The target is a nucleotidyltransferase substrate binding protein of the HI0074 family, from Bacillales.

Target sequence: MEALTIKQQHFLRQYKDWLDQVVEALALVVQFYRDGHEEQGDGLLSETIAGFERFGEENMTMRIIFGQEEERAQEWEQFQQHIYIGQDIPSLTDPIEKIAYITKETLPAFQRWRTIVEATLSET

Starting nanobody, numbered sequentially along the chain: QVQLVESGGALVQPGGSLRLSCAASGFISDFKVLRWYRQAPGKEREWVAGIFVTGDSTSYEDSVEGRFTISRDDARNTVYLQMNSLKPEDTAVYYCAALKKLPSGTTEDYWGQGTQVTVSS

Structure prediction before any mutation:
Amino acid sequence: MEALTIKQQHFLRQYKDWLDQVVEALALVVQFYRDGHEEQGDGLLSETIAGFERFGEENMTMRIIFGQEEERAQEWEQFQQHIYIGQDIPSLTDPIEKIAYITKETLPAFQRWRTIVEATLSET
Amino acid sequence: QVQLVESGGALVQPGGSLRLSCAASGFISDFKVLRWYRQAPGKEREWVAGIFVTGDSTSYEDSVEGRFTISRDDARNTVYLQMNSLKPEDTAVYYCAALKKLPSGTTEDYWGQGTQVTVSS
Repeated sequence: MEALTIKQQHFLRQYKDWLDQVVEALALVVQFYRDGHEEQGDGLLSETIAGFERFGEENMTMRIIFGQEEERAQEWEQFQQHIYIGQDIPSLTDPIEKIAYITKETLPAFQRWRTIVEATLSET
Repeated sequence: QVQLVESGGALVQPGGSLRLSCAASGFISDFKVLRWYRQAPGKEREWVAGIFVTGDSTSYEDSVEGRFTISRDDARNTVYLQMNSLKPEDTAVYYCAALKKLPSGTTEDYWGQGTQVTVSS
């Protein structure tokens, strides 16, 4: 793999740090729902998901790092589907429904993506 | 205005199978998430299964996972719930529900009138 530039390494480190915070936040969202604090859970989830707006497909650094190889680009695309799903989870009717999606779909997808990002950073 | 109509509810024996259908008057691909709920006598309505149109991501309430399968057929504008290994505790009125996000950003929830499923020997 070609080495990332110093700017790209810095960007990727910031992105990985953000992903670490997101994974922790998702666990807190689930706890808020389980404890009956649905509005707090919705708020934290919405803020967490919104933080990814600057890391979308229009971000050139993301495209350079993850969009060049077919396998990596597919993994990034699959991850972004969970961003879109996450935007709509607060609109669901029942906290049990929200918990099920987050614990069984969203959180595992974010943890997998974080592992991929960590591996990419380590290869530089 | 979208209307949802459930069908397929019946009396079945324990261990039996049943497939519920939910026909929509509009395009089901225009919704964000399609869901099934149920309400047993004397209990509150509970979520059973859902499918996000994005990526066909499905999720289930714990007591039905592995036994029930939600699916959709865009060509028929229909949402299905395949129920296998039915138990007496699955007895309920089953409701189809759909969430739509309007261009304004406002969400609308649409509900069917329900179909009765009874599991009894």

All structures and outcomes here come from computational prediction, and none has been measured in a lab.

## K32N and T54V

The first variant combines K32N in CDR1 with T54V in CDR2, and predicted affinity holds level. The binder's K32 forms a salt bridge with target D88, which asparagine replaces with a hydrogen bond. T54 rests against target Q81 and I85, while valine keeps only Q81. A new hydrogen bond from binder K101 to the backbone of target Q87 may offset these losses. The starting design remains the reference, the best design so far.

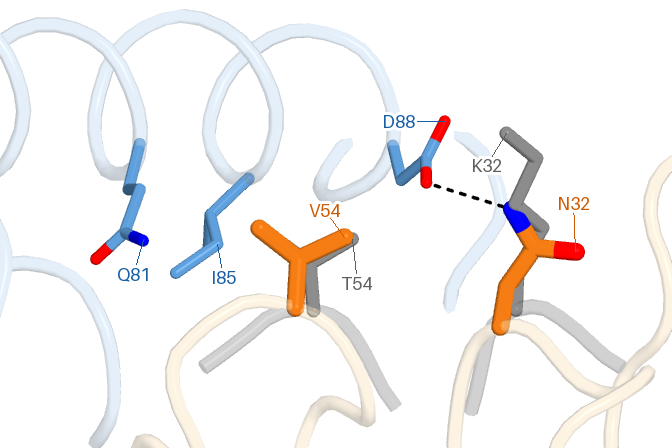
T54V and K32N, with old side chains in gray, new ones in orange, and target Q81, I85 and D88 in blue. In every panel, a dashed line is a polar contact in that particular model; some don't hold up in repeat predictions, and the text doesn't count them.

## G55S and S59R

Two CDR2 swaps, G55S and S59R, are predicted to weaken binding sharply. In the reference, G55 grazes target Q81 and S59 lies against target Y101. The variant cannot be placed reliably on the target, so its contacts are unknown. Arginine may be too large for its spot, or the loop may need glycine's flexibility. Both swaps are dropped.

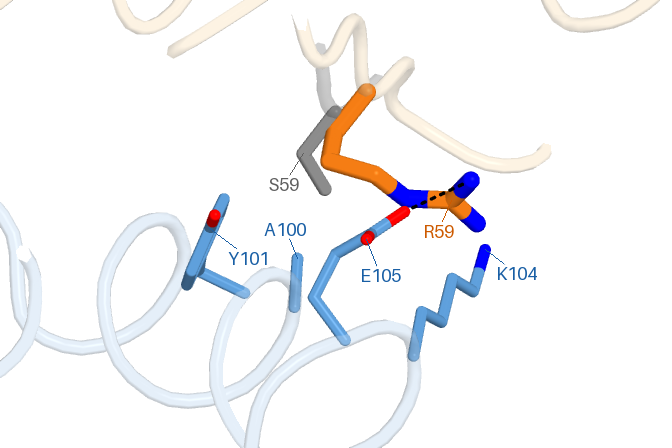
S59R beside target A100, Y101, K104 and E105.

## G50Q

With G50Q alone, predicted affinity falls steeply. This CDR2 glycine hydrogen bonds through its backbone to target Y101, and the glutamine variant has no dependable binding geometry. One possibility is that its polar amide would be buried without suitable partners. The reference keeps glycine.

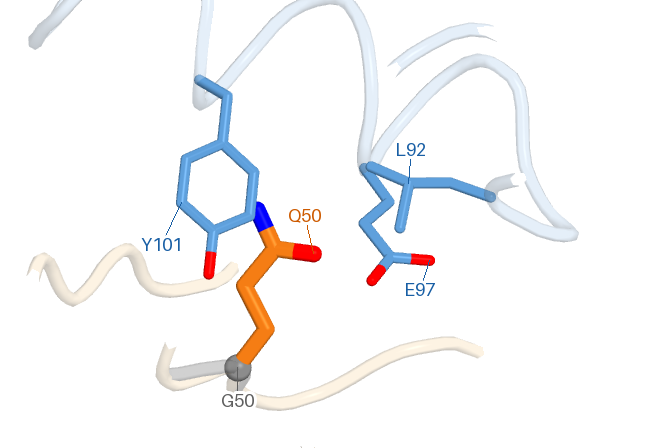
G50Q, laid onto the earlier design's pose, with target L92, E97 and Y101.

## S57P and L99A

Pairing S57P in CDR2 with L99A in CDR3 lowers predicted affinity. In the reference, S57 hydrogen bonds to target E105 and L99 leans on target S91, but how the variant sits is uncertain. Proline removes a hydroxyl and constrains the backbone, while alanine shortens a nonpolar side chain. Either could be responsible, and neither is kept.

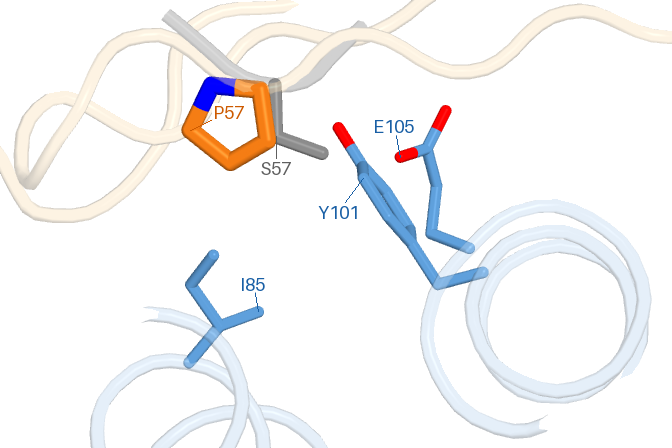
S57P near target I85, Y101 and E105.

## S59A

The small CDR2 swap S59A is predicted to strengthen binding. Serine touches target Y101, whereas alanine nestles against both A100 and Y101 on the same helix. Elsewhere, binder F52 gains contact with target I89, and the backbone of binder Y60 loses a hydrogen bond to target K104. The patch seems to suit a small nonpolar group, which would also fit the poor showing of the variant carrying arginine here. S59A joins the reference.

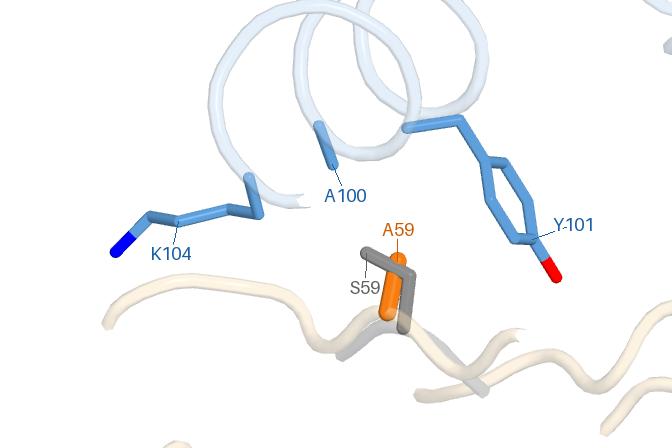
S59A with target A100, Y101 and K104.

## F52N and T54L

When CDR2 takes on F52N and T54L, predicted affinity plunges. The reference's F52 ring reaches across target I85, D88, I89, L92 and Y101, while T54 touches I85. No trustworthy pose emerges for the variant. Replacing an aromatic ring with a small amide on this largely hydrophobic surface is a plausible cause, although leucine's share cannot be separated out. Both are discarded.

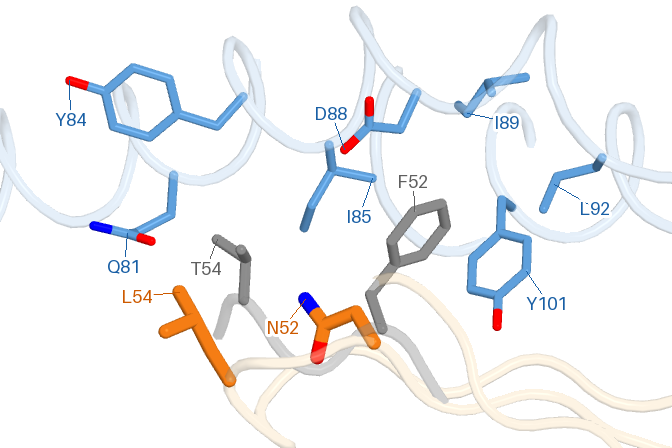
F52N and T54L, laid onto the earlier design's pose, with target Q81, Y84, I85, D88, I89, L92 and Y101.

## T54I and D109E

T54I in CDR2 and D109E in CDR3 leave predicted binding about where it was. Isoleucine extends threonine's contact with target I85 to Q81 and Y84. The longer glutamate hydrogen bonds to target T93, which aspartate only brushes in the reference. These added contacts bring no evident benefit, so the reference stands.

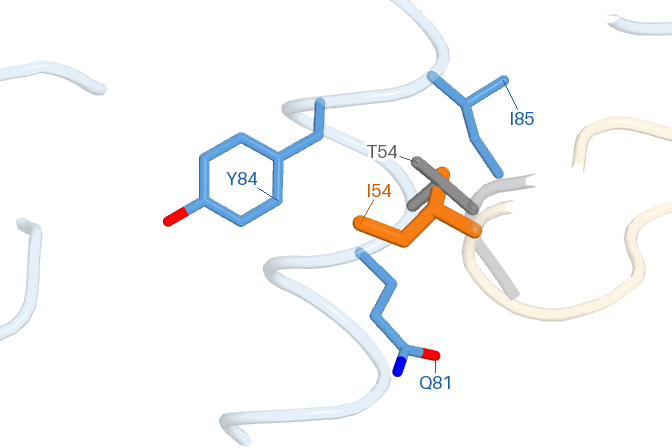
T54I against target Q81, Y84 and I85.

## T58Y

Predicted affinity is essentially unchanged by T58Y in CDR2. Threonine and tyrosine both merely skim target Y101 and E105, suggesting that the larger ring finds little to grip. Binder K32 also loses its packing against target D88, at no apparent cost. The swap is not carried forward.

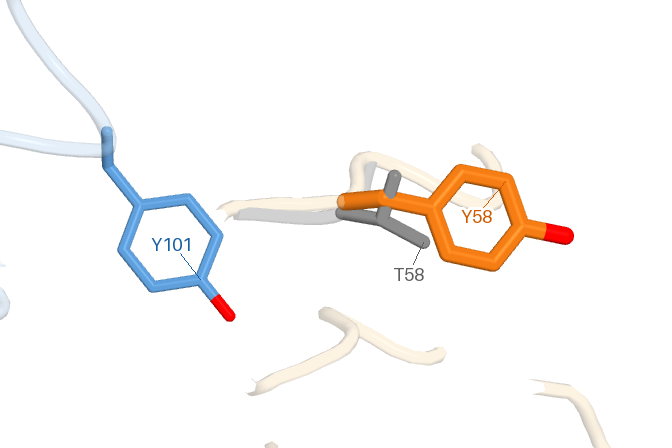
T58Y near target Y101.

## G50M and T54V

Together, the CDR2 swaps G50M and T54V raise predicted affinity. Glycine's backbone hydrogen bond to target Y101 gives way to methionine packing against E97 and Y101. Valine keeps threonine's contact with target I85 and adds Q81.

Their neighbors adjust too. Binder Y37 now presses on target E97, and binder S57 both touches and hydrogen bonds to target Y101. Meanwhile, binder I51 loses its backbone bond to that tyrosine, and binder F52 loses target D88 and I89. Methionine is flexible and nonpolar, so it may fill a space that the similarly sized but polar glutamine does not suit. This variant alone cannot divide the credit, and both swaps enter the reference.

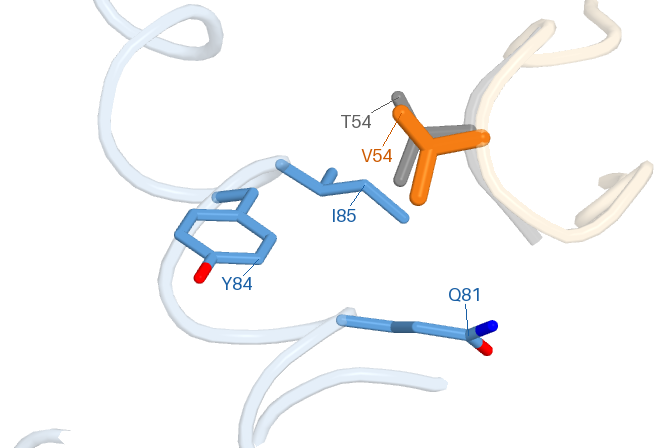
T54V with target Q81, Y84 and I85.

## K32R and S57I

A variant with K32R in CDR1 and S57I in CDR2 is predicted to bind much more weakly. Where lysine simply rests on target D88, arginine adds a salt bridge to it and a hydrogen bond to target Y84. Isoleucine touches target H82, I85, Y101 and E105 but cannot make serine's hydrogen bond to Y101. Binder V54 also loses target I85, and binder A59 loses target Y101. The losses apparently outweigh the new contacts, and the reference stays.

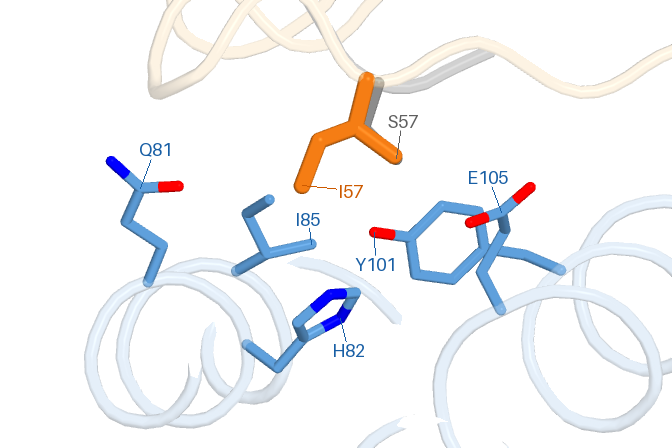
S57I among target Q81, H82, I85, Y101 and E105.

## S57I

On its own, S57I also causes a large fall in predicted affinity, enough to account for the previous result. Isoleucine again trades serine's hydrogen bond to target Y101 for packing against H82, I85, Y101 and E105, and binder V54 again loses target I85.

Serine's hydroxyl has partnered with target E105 or Y101 in different references, so this position likely needs a small polar side chain. A branched hydrocarbon may crowd the loop and leave those groups unsatisfied. The earlier proline variant lacks the hydroxyl as well. S57 stays.

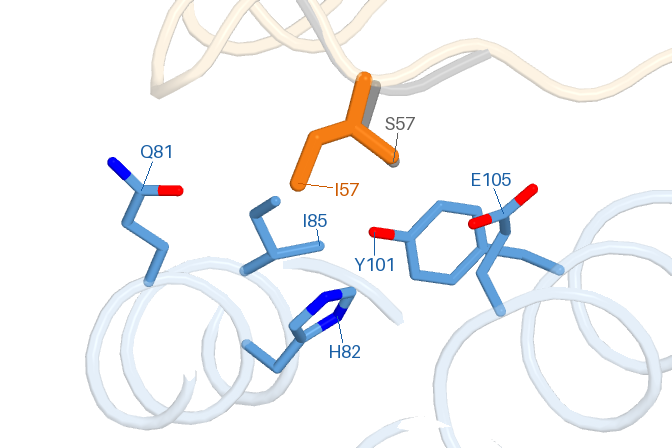
S57I as a single swap, with target Q81, H82, I85, Y101 and E105.

## F31I and K32R

The adjacent CDR1 swaps F31I and K32R are predicted to strengthen binding. Neither phenylalanine nor isoleucine at position 31 makes lasting contact with the target. Arginine retains lysine's packing on target D88 and forms a salt bridge that lysine lacks in the current reference. Its broad, charged tip may reach the carboxylate more easily, though F31I could contribute indirectly by shaping the loop. The pair is adopted into the reference.

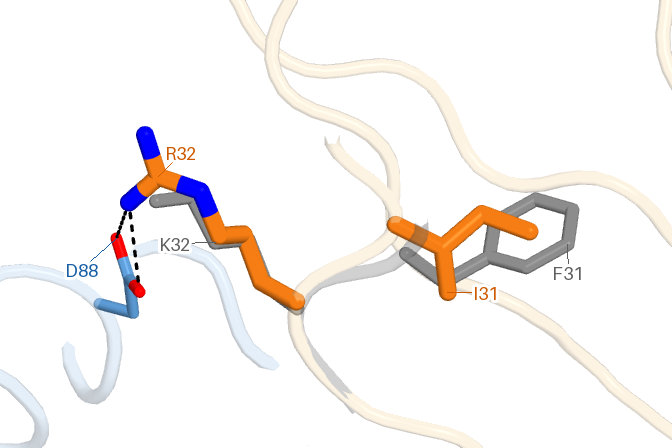
K32R and F31I with target D88.

## M50G

Reverting to glycine with M50G makes predicted affinity fall. In this reference, methionine lies against target L92, E97 and Y101. Without it, the backbone bonds from binder positions 50 and 51 to target Y101 return, along with some packing by binder R35 and F52. However, binder Y37 stops packing on target E97, and binder S57 lets go of target Y101. This single swap shows that methionine itself contributes, probably by filling space and steadying its neighbors, and it is retained.

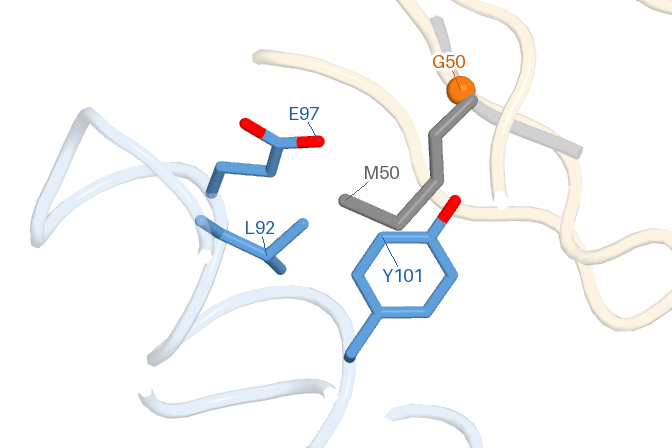
M50G beside target L92, E97 and Y101.

## M50G and T58P

Combining M50G with T58P in CDR2 likewise weakens predicted binding. Methionine's packing again gives way to backbone bonds with target Y101. Binder S57 loses its hydrogen bond, and binder Y37 and V54 lose packing on target E97 and I85, respectively. Proline, like threonine, hardly meets target Y101 and E105, so the missing methionine could explain the decline. Neither swap is kept.

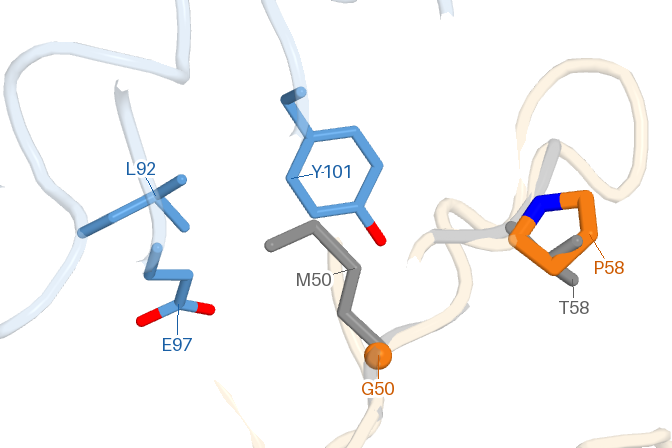
M50G and T58P with target L92, E97 and Y101.

## T107V

In CDR3, T107V makes no appreciable difference to predicted affinity. Threonine and valine have similar shapes and both sit against target S91, which suggests the hydroxyl is dispensable. The reference keeps threonine.

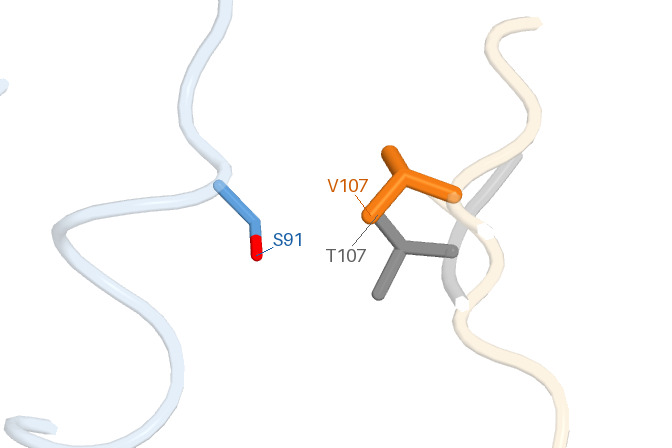
T107V next to target S91.

## What this target wants

The best design carries F31I, K32R, G50M, T54V and S59A. Its interface is modelled with confidence, and it is predicted to bind far more strongly than the starting nanobody.

Final sequence: QVQLVESGGALVQPGGSLRLSCAASGFISDIRVLRWYRQAPGKEREWVAMIFVVGDSTAYEDSVEGRFTISRDDARNTVYLQMNSLKPEDTAVYYCAALKKLPSGTTEDYWGQGTQVTVSS

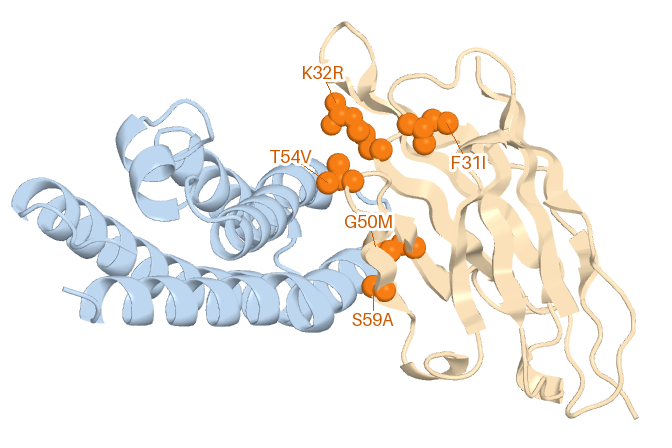
The whole final complex, with the target in pale blue, the binder in pale orange and side chains that differ from the start as orange spheres.

The predictions favor a binder that covers the target surface around I85, L92 and Y101 with well-fitted nonpolar groups: flexible methionine at 50, an aromatic ring at 52 and small alanine at 59. Beside them, serine at 57 supplies a hydrogen bond to target Y101.

Complementary charges surround this core. Binder R32 and K101 pair with target D88, binder R35 with target E97, and binder D62 and E65 with target K104. The nanobody's framework residues Y37 and W47 also hold target E97. Of these surrounding positions only 32 is varied, so the case for the others rests on modelled contacts.

Binder positions 54, 58, 107 and 109 each tolerate some change without clear gain. The predictions argue against glutamine or glycine at 50 and isoleucine at 57. Less certainly, because they appear only in paired swaps, a large charged residue at 59 and loss of the ring at 52 are also best avoided. On this surface, extra contacts appear to count for less than matching each site's size and polarity.